The target is the HTH-type transcriptional repressor YvoA from Actinomycetota, possibly just one domain of it.

Target sequence: MRRRGIGTQVVHGRVTRNVELTSLYEDLERQGQTPRTEMLSSSRGEADEKVAEALGVEVGSPVLHLTRLRTADGVPLAVLDNVLPEPFVDLDPDDLATHGLYQLLRGRGVIMRVAKQRIGARAATASEARLLDLPRGGAVLTMSRTAFDSSGRAVEYGQHCYRPDLYSFEITLVDR

Starting nanobody, numbered sequentially like the target: EVQLVESGGGLVQAGGSLRLSCVASGIISSLPLAAWYRQPPGNERDWVATIGYVRTNYADSVKGRFTVSRDNAKNTLYLQMNSLEPEDTATYYCWDYYNKIWGQGTLVTVSS

Backbone model:
């Protein structure tokens, strides 16, 4: 197994800039705290029309639904809904307690190349407000994302909501 | 511009109590999500307590001894520290999650 070194991480090539979330807690990780992700639910089901369209599968196709809560230092930050198609419907929820979703997908040979994201805002549902410690009628920042592998197949459809007081989207636009 | 100023630190004997204050100033008149952290001498900054809209949360090491509270009319965050132990010796900082700012800190020294 090769030891990682500084020189082996230099990569040049075409750069696709995705919108990245800024998190107050990512800066705080360097100060000795680690964000936690907690599994709220994991269930197998069938793709409805919205999920089928997002994933490019037929309505009724098998999918895995995941709902997770991200916290750090006692603060709920985001509710993360993910839907995974075959062949990922058999992911073990216990592995997601100790590994990142994309880490597990890479372990299965997935090379993600493109993601399509939609960013928005709305009022939190009652359930979201309780989970995120928001006042009644509080706003959430939303992101939906479909990630695609190197063959153009969708591997994950995410629908996330975030506390807008703790997150902002930052996009670097490059003029050619 | 928002500034955070901590006060109330000092020297106290083990078993004693202190109340820390963190006053926010500037145009923003509230601290809707705020926290206390502490940095023991020679160590990294540790989380102590967080106060949000409806919840408070505490690190295990202080639960039952420390209480965080807020007075929105005075734009002030408090940390009531009881049953202090020498391990509580640290510089205590107030953190505003929204503006990403720290106060300058207030030193608490707990002697045997």
């Amino acid at each position: 197994m090769r030891r990682r070194g500084i020189g082996t991480q230099v990569v040049h090539g075409r750069v696709t800039r995705n919108v990245e979330l800024t998190s107050l807690y990512e800066d705080l990780e360097r100060q000795g705290q680690t964000p936690r992700t907690e599994m709220l639910s994991s269930s197998r089901g069938e793709a409805d029309e919205k999920v089928a369209e997002a994933l490019g599968v037929e309505v009724g196709s098998p999918v895995l639904h995941l709902t997770r809560l991200r916290t750090a230092d006692g603060v709920p930050l985001a509710v993360l809904d993910n839907v995974l198609p075959e062949p990922f419907v058999d992911l073990d929820p216990d592995d997601l307690a100790t590994h990142g979703l994309y880490q597990l997908l890479r372990g299965r040979g997935v090379i993600m190349r493109v993601a399509k994201q939609r960013i928005g805002a709305r009022a939190a549902t009652a359930s979201e407000a309780r989970l995120l410690d928001l006042p009644r009628g509080g706003a959430v920042l939303t992101m939906s994302r479909t990630a695609f592998d190197s063959s153009g197949r969708a591997v994950e459809y995410g629908q996330h909501c975030y506390r807008p007081d703790l997150y902002s989207f930052e996009i670097t636009l490059v003029d050619r | 511009e928002v500034q955070l100023v901590e006060s109330g630190g000092g020297l106290v004997q083990a078993g004693g109590s202190l109340r820390l204050s963190c006053v926010a100033s500037g145009i923003i008149s509230s601290l809707p999500l705020a926290a206390w952290y502490r940095q023991p001498p020679g160590n990294e900054r540790d989380w102590v307590a967080t106060i949000g809209y409806v919840r408070t949360n505490y690190a295990d090491s202080v639960k039952g001894r420390f209480t965080v509270s807020r007075d929105n009319a005075k734009n002030t965050l408090y940390l009531q520290m009881n049953s202090l132990e020498p391990e509580d010796t640290a510089t205590y900082y107030c953190w505003d999650y929204y503006n990403k700012i720290w106060g300058q800190g207030t030193l608490v020294t707990v002697s045997s």

All structures and binding effects described here are computed predictions, not laboratory measurements.

Round 1 makes the swaps V54G in the binder's CDR2 and Y98L in CDR3, and predicted binding is reduced. Both remove side-chain bulk, but neither the start nor the variant is placed reliably on the target, so no contact can be blamed. The start remains the template, the best design so far and the basis for the next swaps.

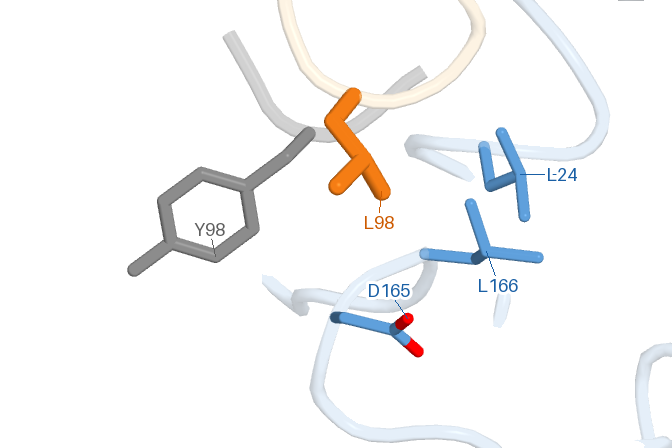
Y98L near target L24, D165 and L166, with the old side chain in gray, the new one in orange and target residues in blue. The close-ups each come from a single predicted structure, whose polar contacts are dashed; a bond that most other predictions lack is treated as absent in the text.

In round 2, Y53D and R55E give a design that scores below the template. The pair makes CDR2 markedly more acidic, though without a dependable pose there is no telling what those charges face.

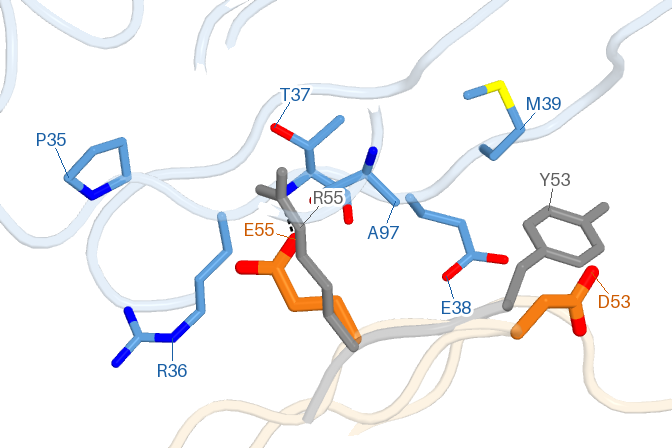
Y53D and R55E near target R36, T37 and E38, with the old binder overlaid on the new pose.

Round 3 combines Y53F with Y97P, and the modelled interaction gets weaker. CDR2 loses a hydroxyl, and CDR3 trades an aromatic ring for a proline that constrains its backbone. The binder's position stays uncertain.

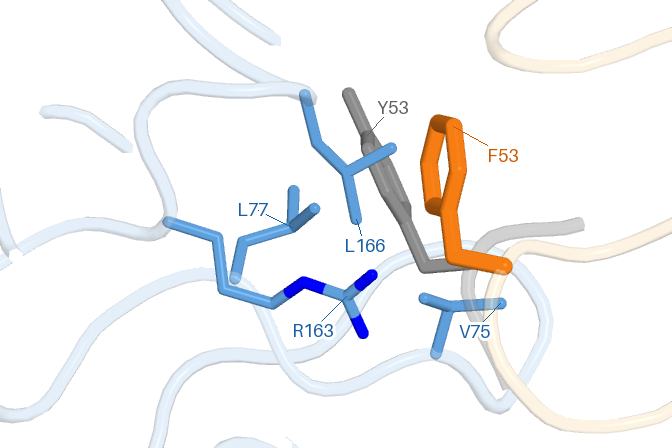
Y53F near target V75, R163 and L166, with the old binder overlaid on the new pose.

With G52K and Y98S in round 4, predicted affinity falls. A long, charged side chain replaces a flexible CDR2 glycine while CDR3 gives up a ring, but there are no trustworthy contacts to explain the result.

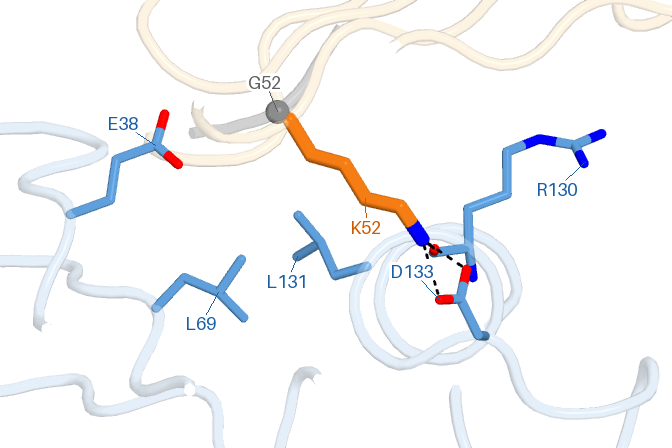
G52K near target R130, L131 and D133, with the old binder overlaid on the new pose.

Round 5 tries L33F in CDR1 and N57R in CDR2, and the variant is predicted to bind worse. Both side chains grow, and the binding site remains unresolved.

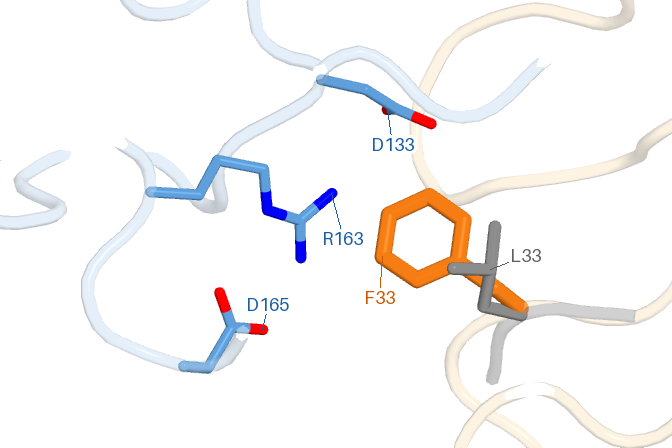
L33F near target D133, R163 and D165, with the old binder overlaid on the new pose.

Round 6 pairs Y53F with K100F and scores below the template. The loops become more hydrophobic and CDR3 loses a positive charge, again with no clear placement on the target.

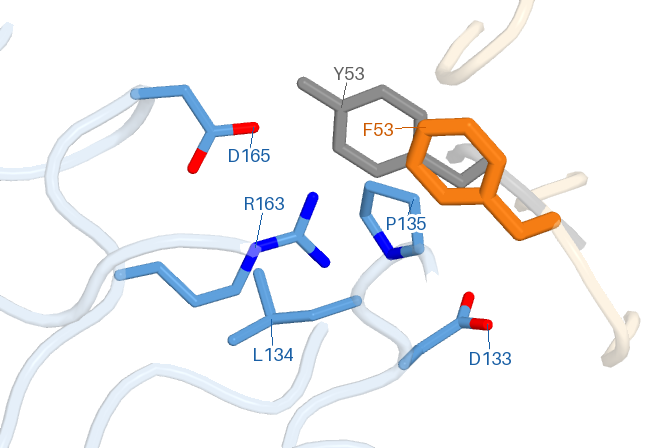
Y53F near target D133, P135 and R163.

Round 7 introduces G52T and N57L, and predicted binding is reduced. These put branched side chains into CDR2, but the pose is too doubtful to suggest a cause. The template is still the starting nanobody.

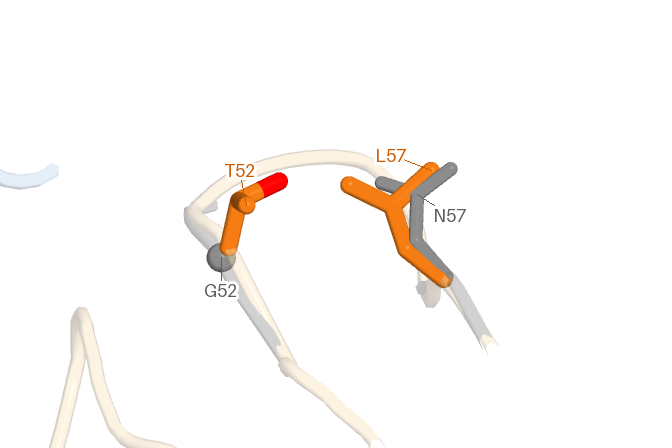
N57L and G52T, with the old binder overlaid on the new pose and no target residue close enough to draw.

Round 8 makes I28G in CDR1 and V54R in CDR2, and predicted affinity rises. The binder now has a defined pose. Its R54 side chain hydrogen-bonds to the backbone of target A129, in a helix, and L134, in the following loop, while its own backbone bonds to target D133. Arginine has the reach and the hydrogen-bond donors to engage exposed carbonyls, which valine lacks. Binder G28 makes no consistent contact, so R54 is the likelier anchor, although an indirect effect of the glycine cannot be excluded. Both swaps enter the template.

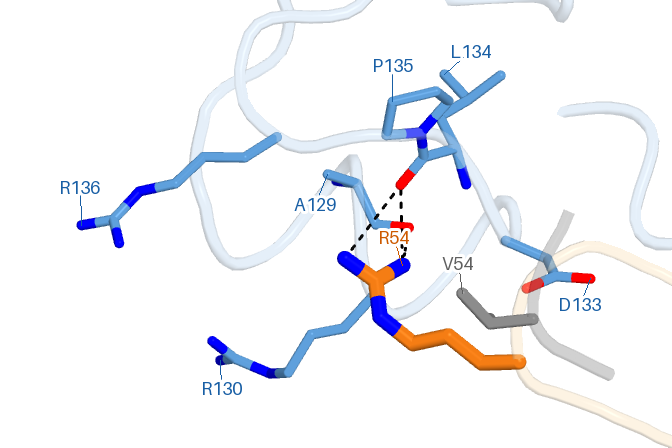
V54R near target A129, D133 and L134.

Round 9 brings Y53R and Y97F, and the modelled interaction gets stronger. Binder Y53 lies against target D133, L134 and P135. R53 retains only the P135 packing, along with the backbone hydrogen bond to D133, and sits near the like charge of target R163. In CDR3, Y97 touches target L24, V75 and L166, whereas F97 touches L28 and V75, a nonpolar patch that plausibly suits a ring without a hydroxyl.

Elsewhere, binder R54 gains a salt bridge to D133, T50 packs against target G74 and Y98 against L166, while R55 stops packing on D133. These adjustments may outweigh the repulsion at R53, but neither swap can take the credit alone. Both are carried forward.

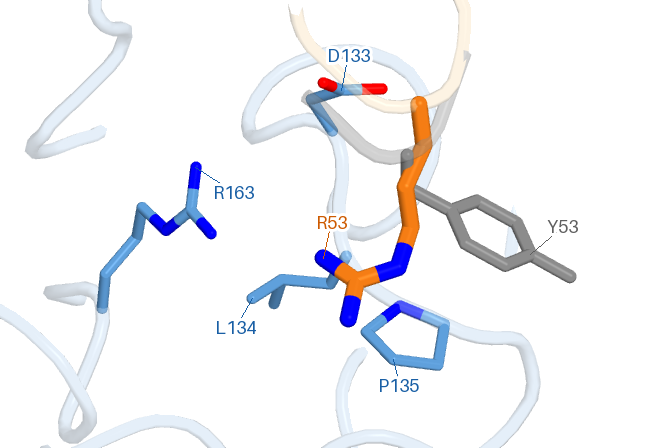
Y53R near target D133, P135 and R163.

In round 10, R55N and N57Y cause a steep fall in predicted affinity. In the template, binder R55 hydrogen-bonds to the backbone of target R130 and rests on L131; the shorter N55 only grazes R130 and D133. Binder N57 bonds to the backbone of target G74, whereas Y57 packs on G74 and P76 without that bond. The added ring contact apparently does not make up for losing these CDR2 attachments, and the template is kept.

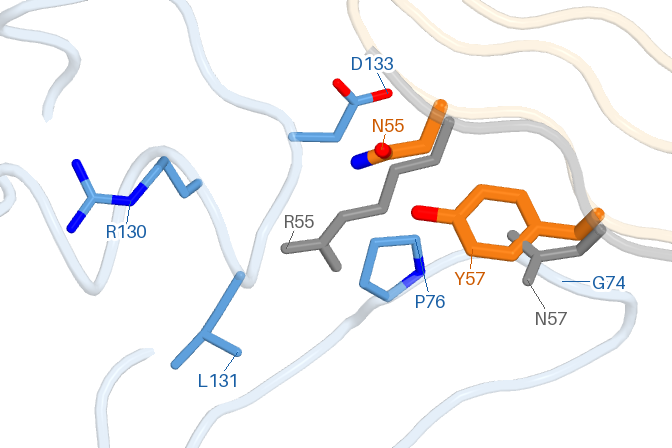
R55N and N57Y near target G74, P76, R130 and L131.

Round 11 tests R55W with N57Y, and the design scores far below the template. It no longer adopts a dependable pose at all. Two large rings may be hard to fit where binder R55 and N57 bond to the target's backbone. N57Y is common to this round and the previous one, making it a suspect, but R55 is replaced both times too.

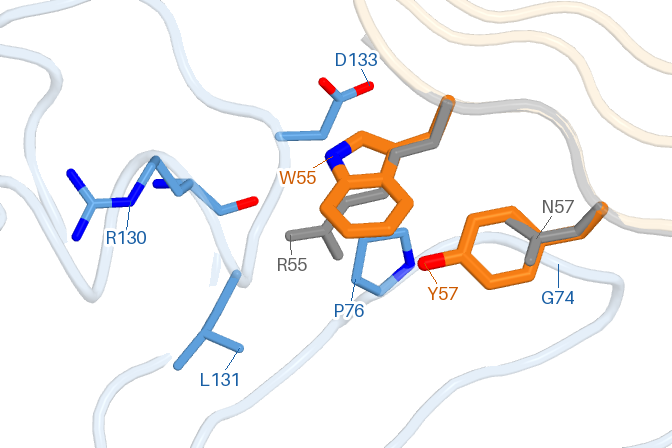
R55W and N57Y near target G74, P76 and R130, with the variant overlaid on the earlier design's pose.

Round 12 makes L33M and T50S, and predicted binding is sharply reduced. Binder L33 sits against target V75 and L166; M33 keeps V75 but exchanges L166 for the charged R163. In CDR2, S50 preserves threonine's hydrogen bond to the backbone of target D73 but, lacking the methyl group, no longer packs on G74. Binder Y98 also loses its bond to R163 and its contact with L166, and R55 leaves L131. Even these conservative swaps seem to loosen a close fit, and both are dropped.

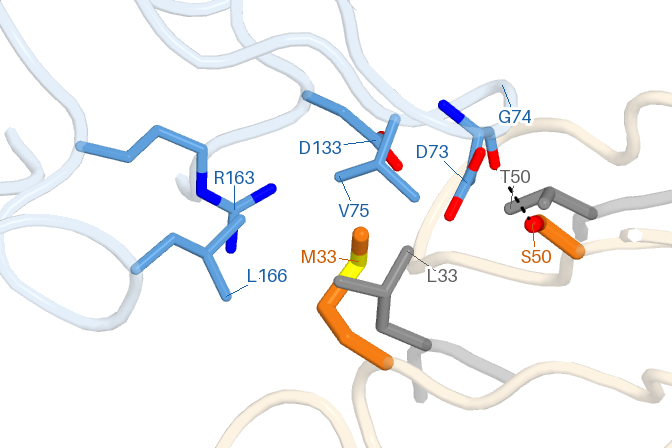
L33M and T50S near target D73, G74, V75, R163 and L166.

With R53W and F97Y in round 13, the variant is predicted to bind much worse. Binder W53 keeps the backbone bond to target D133 and spreads over D133, L134 and P135, much as tyrosine did. Y97 holds on to target V75 but shifts from L28 back to L24, and binder T50 loses its packing on G74. The contacts do not readily explain so large a drop, especially with the repulsion from R163 removed. As in round 9, the predictions prefer R53 and F97 as a pair, and they stay.

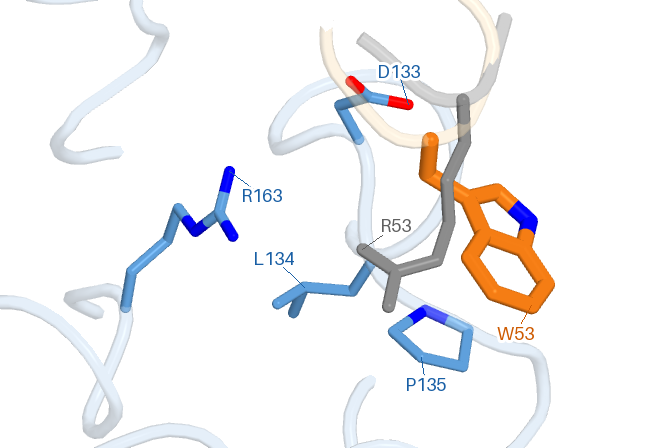
R53W near target D133, L134, P135 and R163.

Round 14 combines P32K in CDR1 with N57S, and predicted binding is improved. Neither proline nor lysine at binder position 32 contacts the target consistently. S57 does what asparagine did, bonding to the backbone of target G74 and packing against it, with a smaller side chain. Binder R55 moves onto target P76, giving up its R130 bond and L131 contact. Serine may let CDR2 settle more comfortably, or removing proline may relax CDR1, but the contacts do not settle the matter. Both swaps join the template.

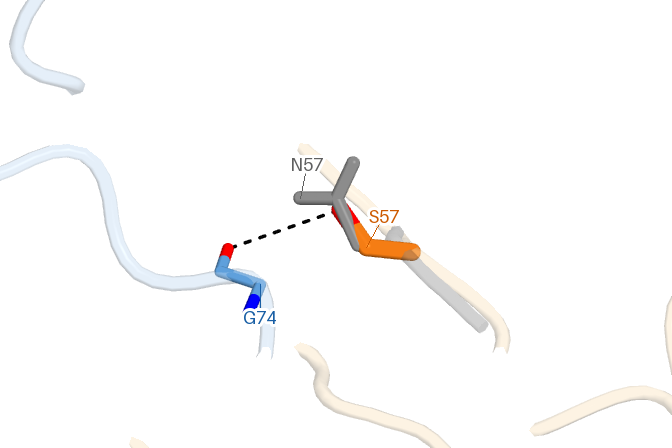
N57S next to target G74.

Round 15 applies L33F and S57V, and the modelled interaction gets weaker. Binder F33 keeps leucine's contacts with target V75 and L166 and also reaches R163. V57 still touches target G74, but its side chain cannot hydrogen-bond, and binder R55 comes off P76. The missing G74 bond is a plausible cause, echoing Y57 in round 10, though the larger ring at 33 may contribute. Neither swap is retained.

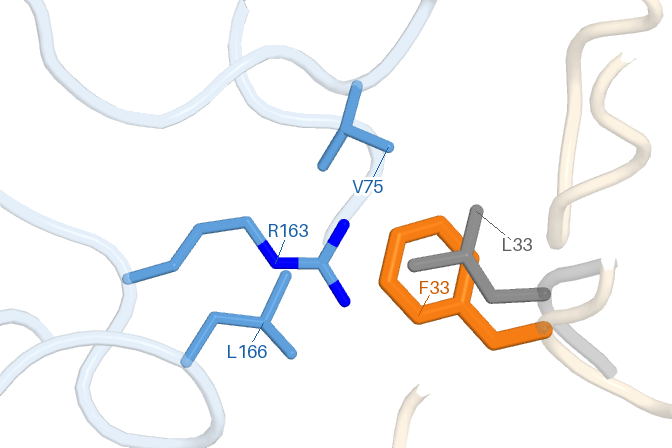
L33F near target V75, R163 and L166.

In round 16, L33Y and G52A score far below the template. Binder Y33 forms hydrogen bonds with target D133 and R163 and packs on R163, but abandons the nonpolar V75 and L166. A52, like the glycine before it, only brushes D133. Meanwhile binder S57 loses both its bond and its packing at G74, and R55 loses P76. The tyrosine or the added methyl may displace CDR2, at a cost the new polar contacts do not repay.

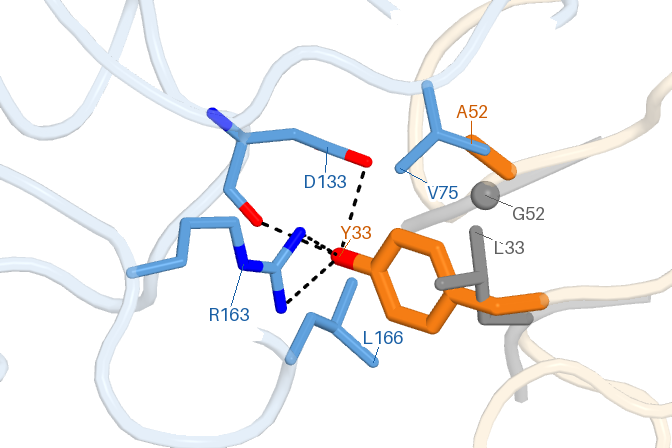
L33Y and G52A near target V75, D133, R163 and L166.

The best design overall is the template from round 14, carrying I28G, P32K, Y53R, V54R, N57S and Y97F. It is predicted to bind far better than the start, with moderate confidence in the modelled interface.

Final sequence: EVQLVESGGGLVQAGGSLRLSCVASGIGSSLKLAAWYRQPPGNERDWVATIGRRRTSYADSVKGRFTVSRDNAKNTLYLQMNSLEPEDTATYYCWDFYNKIWGQGTLVTVSS

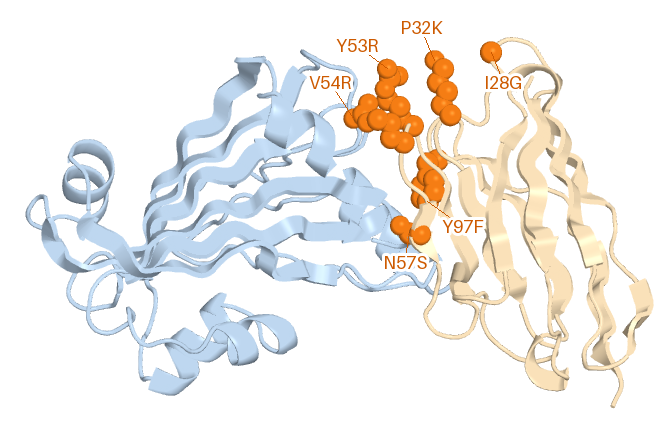
The final complex, with the target in pale blue, the binder in pale orange and side chains that differ from the start as orange spheres.

Against this target, the predictions favor a binder that grips two loops through hydrogen bonds, many of them to backbone. At the target's D133 loop and the adjoining helix, they favor arginine at binder position 54, which bonds to A129 and L134 and forms a salt bridge with D133. Binder R53 and R55 flank it, packing on target P135 and P76 respectively. At the target's D73 and G74, they favor compact polar side chains, T50 and S57, supported by framework Y37 and W47, which both bond to D73.

Target V75 appears to want nonpolar partners: leucine at binder position 33, which also covers L166, and phenylalanine at 97. In CDR3, Y98 bonds to target R163 and D165 and packs on L166, and K100 forms a salt bridge with D27.

The swaps to avoid in this pose are methionine or aromatics at 33, tyrosine or valine at 57, and changes that give up R55, T50 or the R53 and F97 pair. Every swap was tested alongside another, so these preferences for individual positions remain inferences.